Engineer: Here are the two starting sequences.
Target, a bacterial plasmid stabilization system protein, possibly only one domain of it: MNIKLITTIEYNQTFSRAYKKLSLKEKILAEKREKIFRQNAFDPKLKTHKLKGKLKDYWLFSITYSHRILFKFTIKGKVLFYDIGDHDIYQ
Binder, a nanobody of 120 residues: QVQLQESGGGLVQAGGSLRLSCAASGRSDSLGVMAWFRQTPGKEREFVAAINLAVGNPLYADSVKGRLTISRGNAKNTVSLQMNVLKPDDTAVYYCAASLDYEIKEFDYWGQGTQVTVSS

A model of the two together, with the target as the first chain:
């Protein structure tokens, strides 16, 4: 069993700006996936995984086949959302 | 260092309701998560529900979604499991579990269990 419960989600400015640029359809999908994330960050539907290399300590979970949220676990179940988008968010 | 005490088990007819409680004592101030599991003879313990003690967000197994409700109880570090529309398949020993962490592969603390029996 693999459970990761979340206490709070915070959003940095890069995430907020990227979110505003999403289409209405993409915003709806992002909100649906964030709801799942709040229930269990390790829900298999999200394909949550830790990054390697220069972005070690950062994580991704999937919104669509192409779009992902870049985030980090901080302390006591808190998370910070850094960016949302396709492969551009970690170039 | 954490002791868990379940209560509220018993015999109930199918379609009925039952409320289980679990209270944590000892060094329980830093508990992050409390949960319910259940077990029938000859089977492994099955996850039922967990709750984030800080914010009250629940997590449910698919098999119980909509019928069972986990919530924080009236007293600190107490949780309850409201069980509605009970079926004979819900017959099991129900165990309370707790963890200091929010990321859980195995729970650290376990109660002794309380029997729930649902008759047809």
Where does the binder sit?

Analyst: It covers the target's first seven residues, Met1 to Thr7, which form a loop, along with loop residues Asn40, Phe42, Lys76 and Gly77 and the helix residues Arg38 and Gln39. In the binder's CDR3, Tyr102 and Ile104 make backbone hydrogen bonds to the target's Leu5 and Ile3, Glu103 forms a salt bridge with Lys4, and Phe107 lies against Met1. CDR2 adds Asn52, Val55 and Leu59, CDR1 adds Val33, and the framework residues Phe37 and Phe47 cover Met1. All of this, structures and binding effects alike, is predicted from computer models, not measured.

Engineer: The first round is p.Leu59Phe, in CDR2. What does an aromatic ring do there?

Analyst: Predicted binding is reduced, so Leu59 stays. In the starting design, Leu59 rests against the target's Ile3 and Asn40. With Phe59 the model finds no placement it can trust, so there are no dependable new contacts to compare. Both side chains are hydrophobic, and the old contacts alone don't say why one is favored.

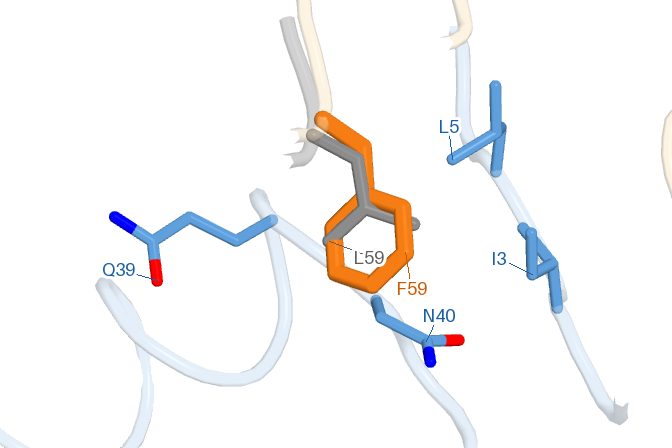
Close-up of p.Leu59Phe, with the old side chain in gray, the new one in orange and the target's Ile3, Leu5, Gln39 and Asn40 in blue. In every panel, a dashed line is a polar contact in that particular model; only those that persist from model to model count as bonds in the text.

Engineer: Next, p.Lys105Pro in CDR3, on the unchanged starting design. Does the loop accept a proline?

Analyst: The mutation is computed to be unfavorable and is not kept. Lys105 only grazes the target's Met1 and Asn2, so little direct contact is at stake. The proline variant has no reliable modelled pose. Proline is rigid and may disturb the loop that holds the neighboring contacts, though that is an inference.

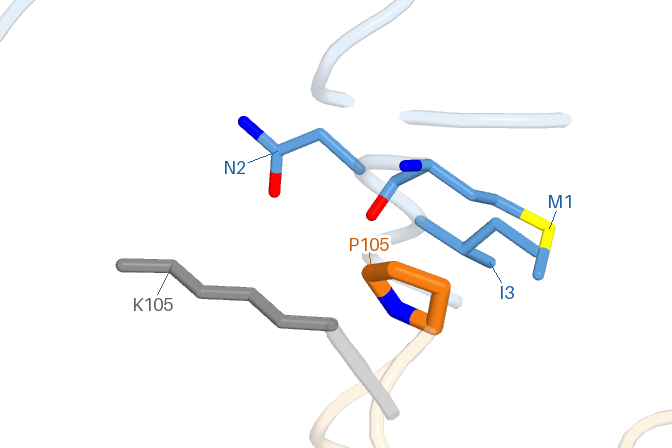
Close-up of p.Lys105Pro, the variant laid onto the earlier design's pose, with the target's Met1, Asn2 and Ile3.

Engineer: Back to position 59 with p.Leu59Thr, which is smaller and more polar than leucine. How does it fare?

Analyst: Predicted affinity falls, and Leu59 remains. The contacts at risk are again those with the target's Ile3 and Asn40, and again the model does not settle on a dependable pose. Threonine offers less hydrophobic surface than leucine, which probably suits Ile3 less well.

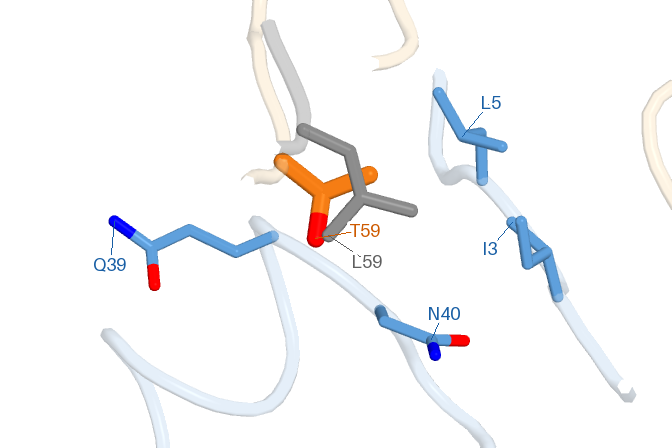
Close-up of p.Leu59Thr, with the target's Ile3, Leu5, Gln39 and Asn40.

Engineer: Now p.Tyr102Trp in CDR3, one large aromatic for another. Is there a difference?

Analyst: Predicted binding is essentially unchanged, so the best design so far keeps Tyr102. The tyrosine touches the target's Leu5, Thr7, Lys76 and Gly77. Trp102 keeps all of these but Gly77, along with the backbone hydrogen bond to Leu5, while Phe107 of the binder gains contact with Ile3. A second broad aromatic seems able to cover much the same surface.

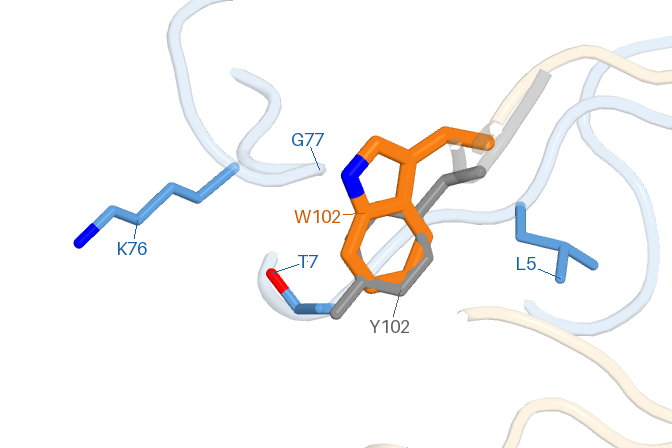
Close-up of p.Tyr102Trp, with the target's Leu5, Thr7, Lys76 and Gly77.

Engineer: In CDR1, p.Val33Thr replaces a hydrophobic side chain with a polar one of similar size. What follows?

Analyst: No real change is predicted, and Val33 stays in place. Valine and threonine both lie against the target's Leu5. Their similar size may be why the contact survives the added polarity.

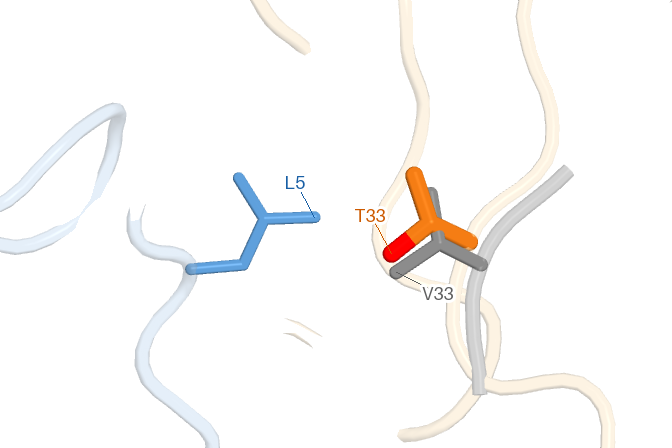
Close-up of p.Val33Thr, with the target's Leu5.

Engineer: The next round is p.Asn52Phe in CDR2. Can a ring stand in for the amide?

Analyst: The predicted effect is negative, and Asn52 is retained. Its side chain hydrogen-bonds to the backbone of the target's Ile6. Phenylalanine cannot make that bond, which is a likely reason for the drop. The variant's own pose is too uncertain to show what replaces it.

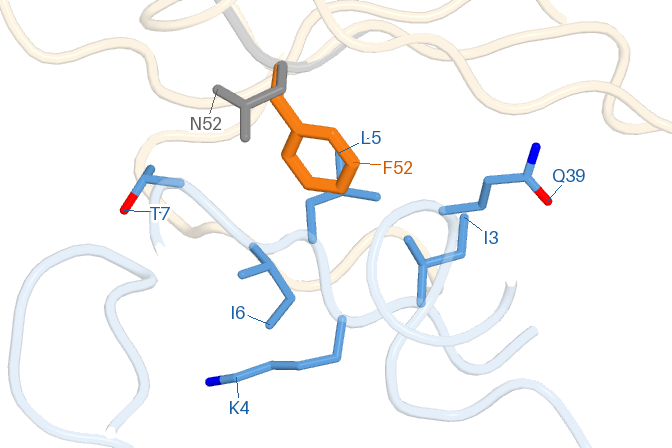
Close-up of p.Asn52Phe, the variant laid onto the earlier design's pose, with the target's Ile3, Lys4, Leu5, Ile6, Thr7 and Gln39.

Engineer: Also in CDR2, p.Val55Trp is a big increase in size. Does the site have room?

Analyst: This one is computed to be unfavorable, so Val55 stays. The valine sits against the target's Thr7, and with tryptophan the model no longer gives a pose to rely on. The much larger side chain may simply not fit where valine does.

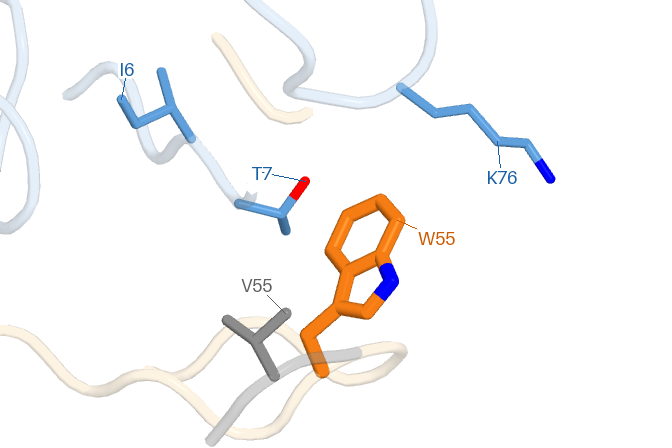
Close-up of p.Val55Trp, with the target's Ile6, Thr7 and Lys76.

Engineer: The mutation in this round is p.Asn57Ile, still in CDR2, trading a polar side chain for a hydrophobic one. What is the result?

Analyst: Predicted binding is greatly improved, and Ile57 is carried forward into the best design so far. Asn57 hardly meets the target, with only a light touch on Arg38. Ile57 lies firmly against both Arg38 and Gln39. Elsewhere in the binder, Ile104 now covers Ile3 and Leu5, and Phe107 reaches Ile3. Isoleucine probably gains by burying hydrophobic surface against the long side chains of the helix.

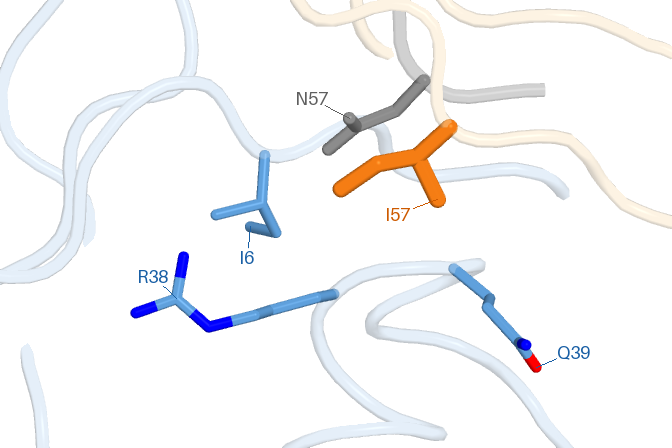
Close-up of p.Asn57Ile, with the target's Ile6, Arg38 and Gln39.

Engineer: With Ile57 in place, the next is p.Glu103Trp in CDR3. Can a large aromatic replace the acid?

Analyst: Predicted affinity falls sharply, and Glu103 is kept. The glutamate pairs its negative charge with the target's Lys4 and also touches Phe42. Trp103 still touches Lys4 and adds Phe73, Thr74 and Gly77, but the salt bridge and the Phe42 contact are gone, and Ile104 loses its hold on Ile3 and Leu5. Losing the charge pairing is a plausible cause, one that the new contacts do not appear to make up for.

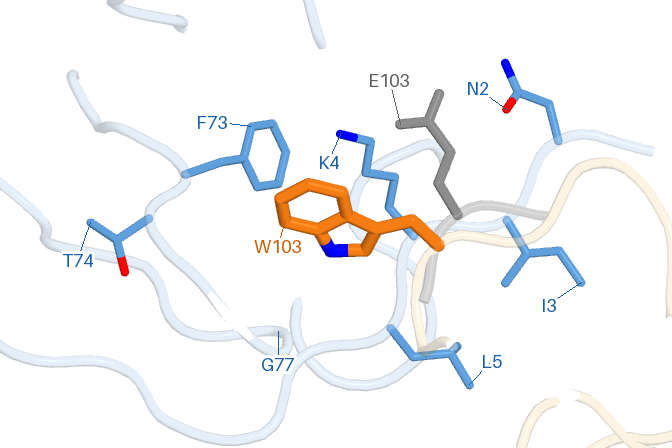
Close-up of p.Glu103Trp, with the target's Asn2, Ile3, Lys4, Leu5, Phe73, Thr74 and Gly77.

Engineer: Position 105 returns with p.Lys105Tyr. Does a flexible aromatic residue do any better than proline did?

Analyst: It does not: the predicted effect is strongly negative, and Lys105 remains. The lysine's contact with the target's Met1 and Asn2 is slight, and the tyrosine variant yields no trustworthy pose. So the contacts leave the size of the drop unexplained.

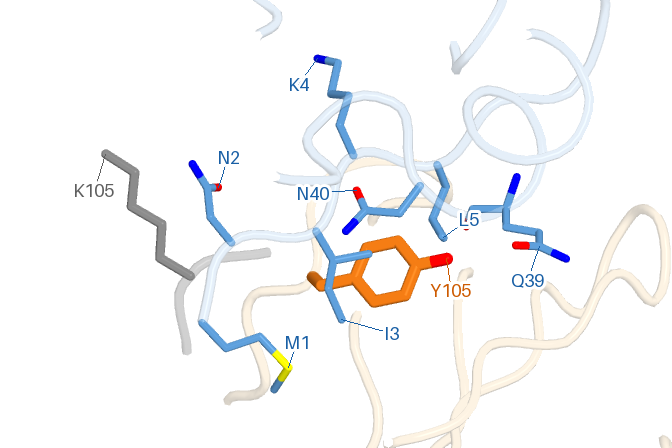
Close-up of p.Lys105Tyr, the variant laid onto the earlier design's pose, with the target's Met1, Asn2, Ile3, Lys4, Leu5, Gln39 and Asn40.

Engineer: At position 59 there is now p.Leu59Trp, larger still than phenylalanine. What happens?

Analyst: Predicted binding holds level with the best design so far, which keeps Leu59. Leucine touches the target's Ile3 and Asn40. Trp59 keeps Ile3, gives up Asn40 and picks up Leu5 and Gln39. The exchange of contacts looks roughly even. It also means that size alone cannot account for the phenylalanine result, although that round came before Ile57 was present.

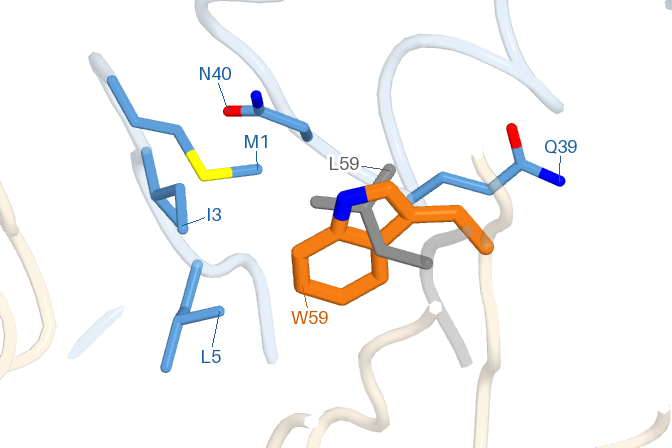
Close-up of p.Leu59Trp, with the target's Met1, Ile3, Leu5, Gln39 and Asn40.

Engineer: In CDR1, p.Gly32Ala adds a single methyl group. Is that enough to matter?

Analyst: The mutation is computed to be favorable, and Ala32 joins Ile57 in the best design so far. Yet both glycine and alanine make only marginal contact with the target's Leu5, so the contacts do not explain the gain. Alanine usually leaves a backbone less flexible than glycine does, which might help, but nothing in the model confirms it.

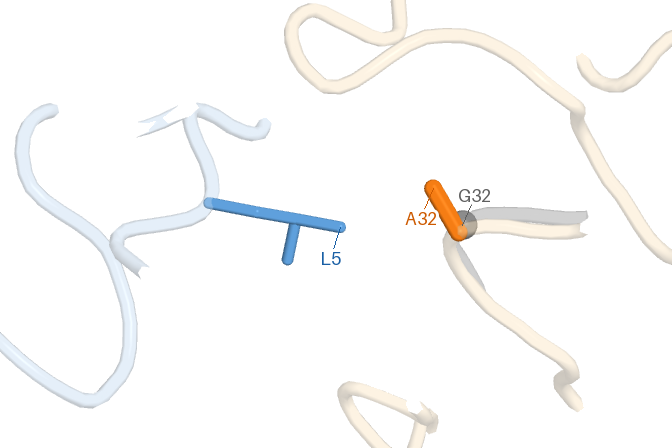
Close-up of p.Gly32Ala, with the target's Leu5.

Engineer: Then p.Ile104Val in CDR3, a slightly shorter hydrophobic side chain. What does trimming do?

Analyst: The prediction barely moves, and Ile104 stays. Its side chain rests on the target's Ile3 and Leu5, and Val104 loses both of those contacts. What persists is the backbone hydrogen bond to Ile3, which may be the more important part of this position's role.

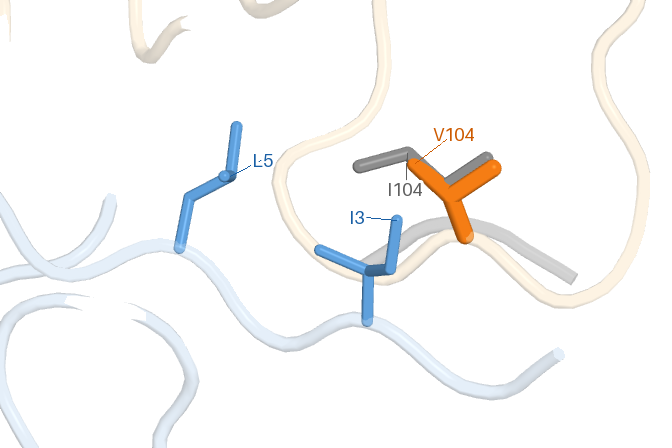
Close-up of p.Ile104Val, with the target's Ile3 and Leu5.

Engineer: The next round, p.Ile57Asn, puts the original residue back while Ala32 stays. Does position 57 still matter?

Analyst: Predicted binding is much reduced, so Ile57 is kept. Asn57 only brushes the target's Ile6 and Arg38, where isoleucine covers Arg38 and Gln39. Ile104 again loses Ile3 and Leu5, and Phe107 loses Ile3, though Phe47 gains Ile3. This mirrors the earlier swap, and it supports the inference that a hydrophobic side chain suits this spot better than a polar one.

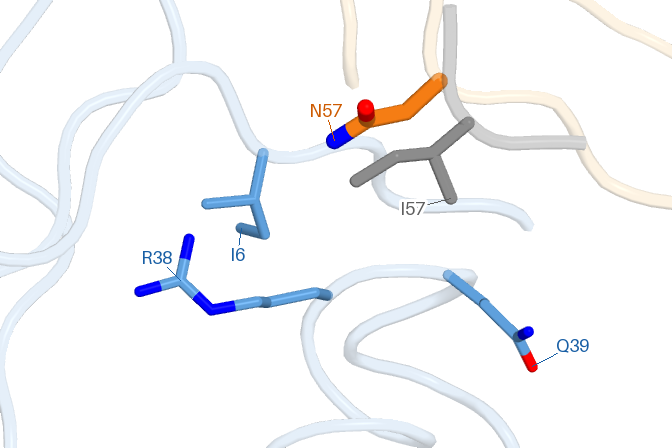
Close-up of p.Ile57Asn, with the target's Ile6, Arg38 and Gln39.

Engineer: Position 52 gets another aromatic in p.Asn52Tyr, this time with a hydroxyl group. Does the polar group rescue it?

Analyst: Far from it: the predicted effect is strongly negative, and Asn52 stays. The asparagine side chain's hydrogen bond to the backbone of the target's Ile6 is again what is at stake, and no dependable pose emerges for tyrosine. A hydroxyl on a bulky ring is apparently no substitute for the compact amide.

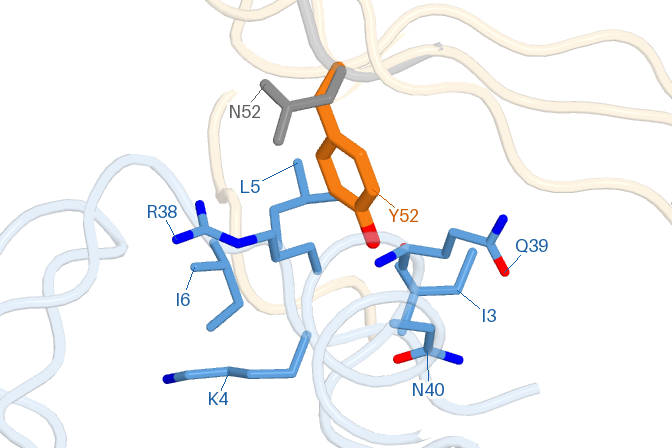
Close-up of p.Asn52Tyr, the variant laid onto the earlier design's pose, with the target's Ile3, Lys4, Leu5, Ile6, Arg38, Gln39 and Asn40.

Engineer: Beside Val55 in CDR2, p.Ala54Val is a modest increase in size. How does it turn out?

Analyst: Predicted affinity rises, and Val54 is carried forward with Ile57 and Ala32. Ala54 scarcely reaches the target's Thr7, whereas Val54 lies snugly against it. The likely benefit is a little more hydrophobic contact from a side chain that is still small.

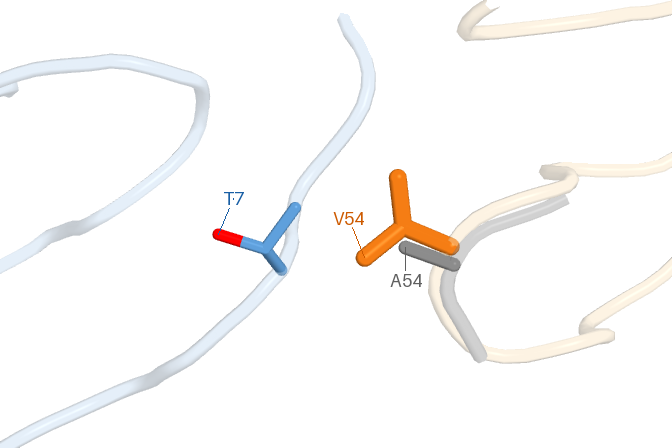
Close-up of p.Ala54Val, with the target's Thr7.

Engineer: And p.Tyr102Leu in CDR3, which removes the aromatic ring?

Analyst: Predicted binding is reduced, and Tyr102 stays. Leu102 keeps the backbone hydrogen bond to the target's Leu5 and still touches that residue, but contact with Thr7, Lys76 and Gly77 disappears. Ile104 also loses Ile3 and Leu5, while Asn52 gains Leu5. Leucine is probably too small to cover what the aromatic ring covers.

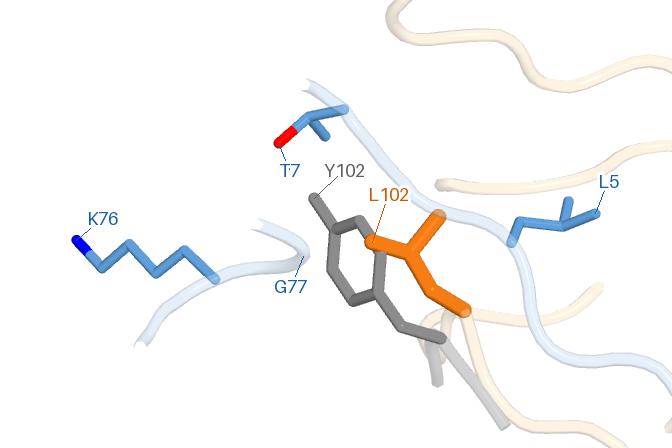
Close-up of p.Tyr102Leu, with the target's Leu5, Thr7, Lys76 and Gly77.

Engineer: Which design stands as the best overall?

Analyst: It is the one carrying p.Asn57Ile, p.Gly32Ala and p.Ala54Val, and it is predicted to bind far better than the starting design.
Best design: QVQLQESGGGLVQAGGSLRLSCAASGRSDSLAVMAWFRQTPGKEREFVAAINLVVGIPLYADSVKGRLTISRGNAKNTVSLQMNVLKPDDTAVYYCAASLDYEIKEFDYWGQGTQVTVSS

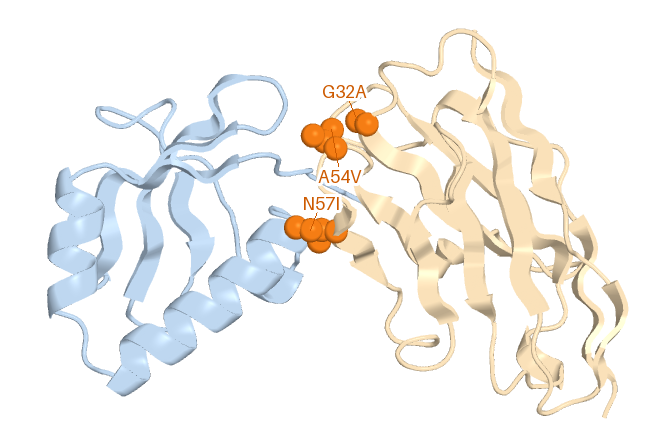
The whole final complex, with the target in pale blue, the binder in pale orange and the side chains that differ from the start as orange spheres.

Engineer: What does this target want from a binder?

Analyst: The predictions favor a CDR3 that follows the target's first residues, with backbone hydrogen bonds from positions 102 and 104 to Leu5 and Ile3. Position 102 favors a large aromatic, tyrosine or tryptophan, over leucine. Position 103 favors an acid facing Lys4, and tryptophan is a poor trade. Position 104 accepts isoleucine or valine. Lysine is best left at 105, since proline and tyrosine both do worse, for reasons the contacts don't settle.

In CDR2, position 57 favors isoleucine over asparagine against Arg38 and Gln39, a preference seen in both directions. Asparagine belongs at 52 for its bond to Ile6, and bulky aromatics there are to be avoided. Near Thr7, valine is favored at 54 over alanine and at 55 over tryptophan. Position 59 favors leucine, with tryptophan comparable and phenylalanine and threonine worse, so no simple size rule fits.

In CDR1, position 33 takes valine or threonine against Leu5, and alanine is favored over glycine at 32, though the cause is unclear. Phe37, Phe47 and Phe107 also touch the first residues, but no round varies them, so their importance remains untested even in the models.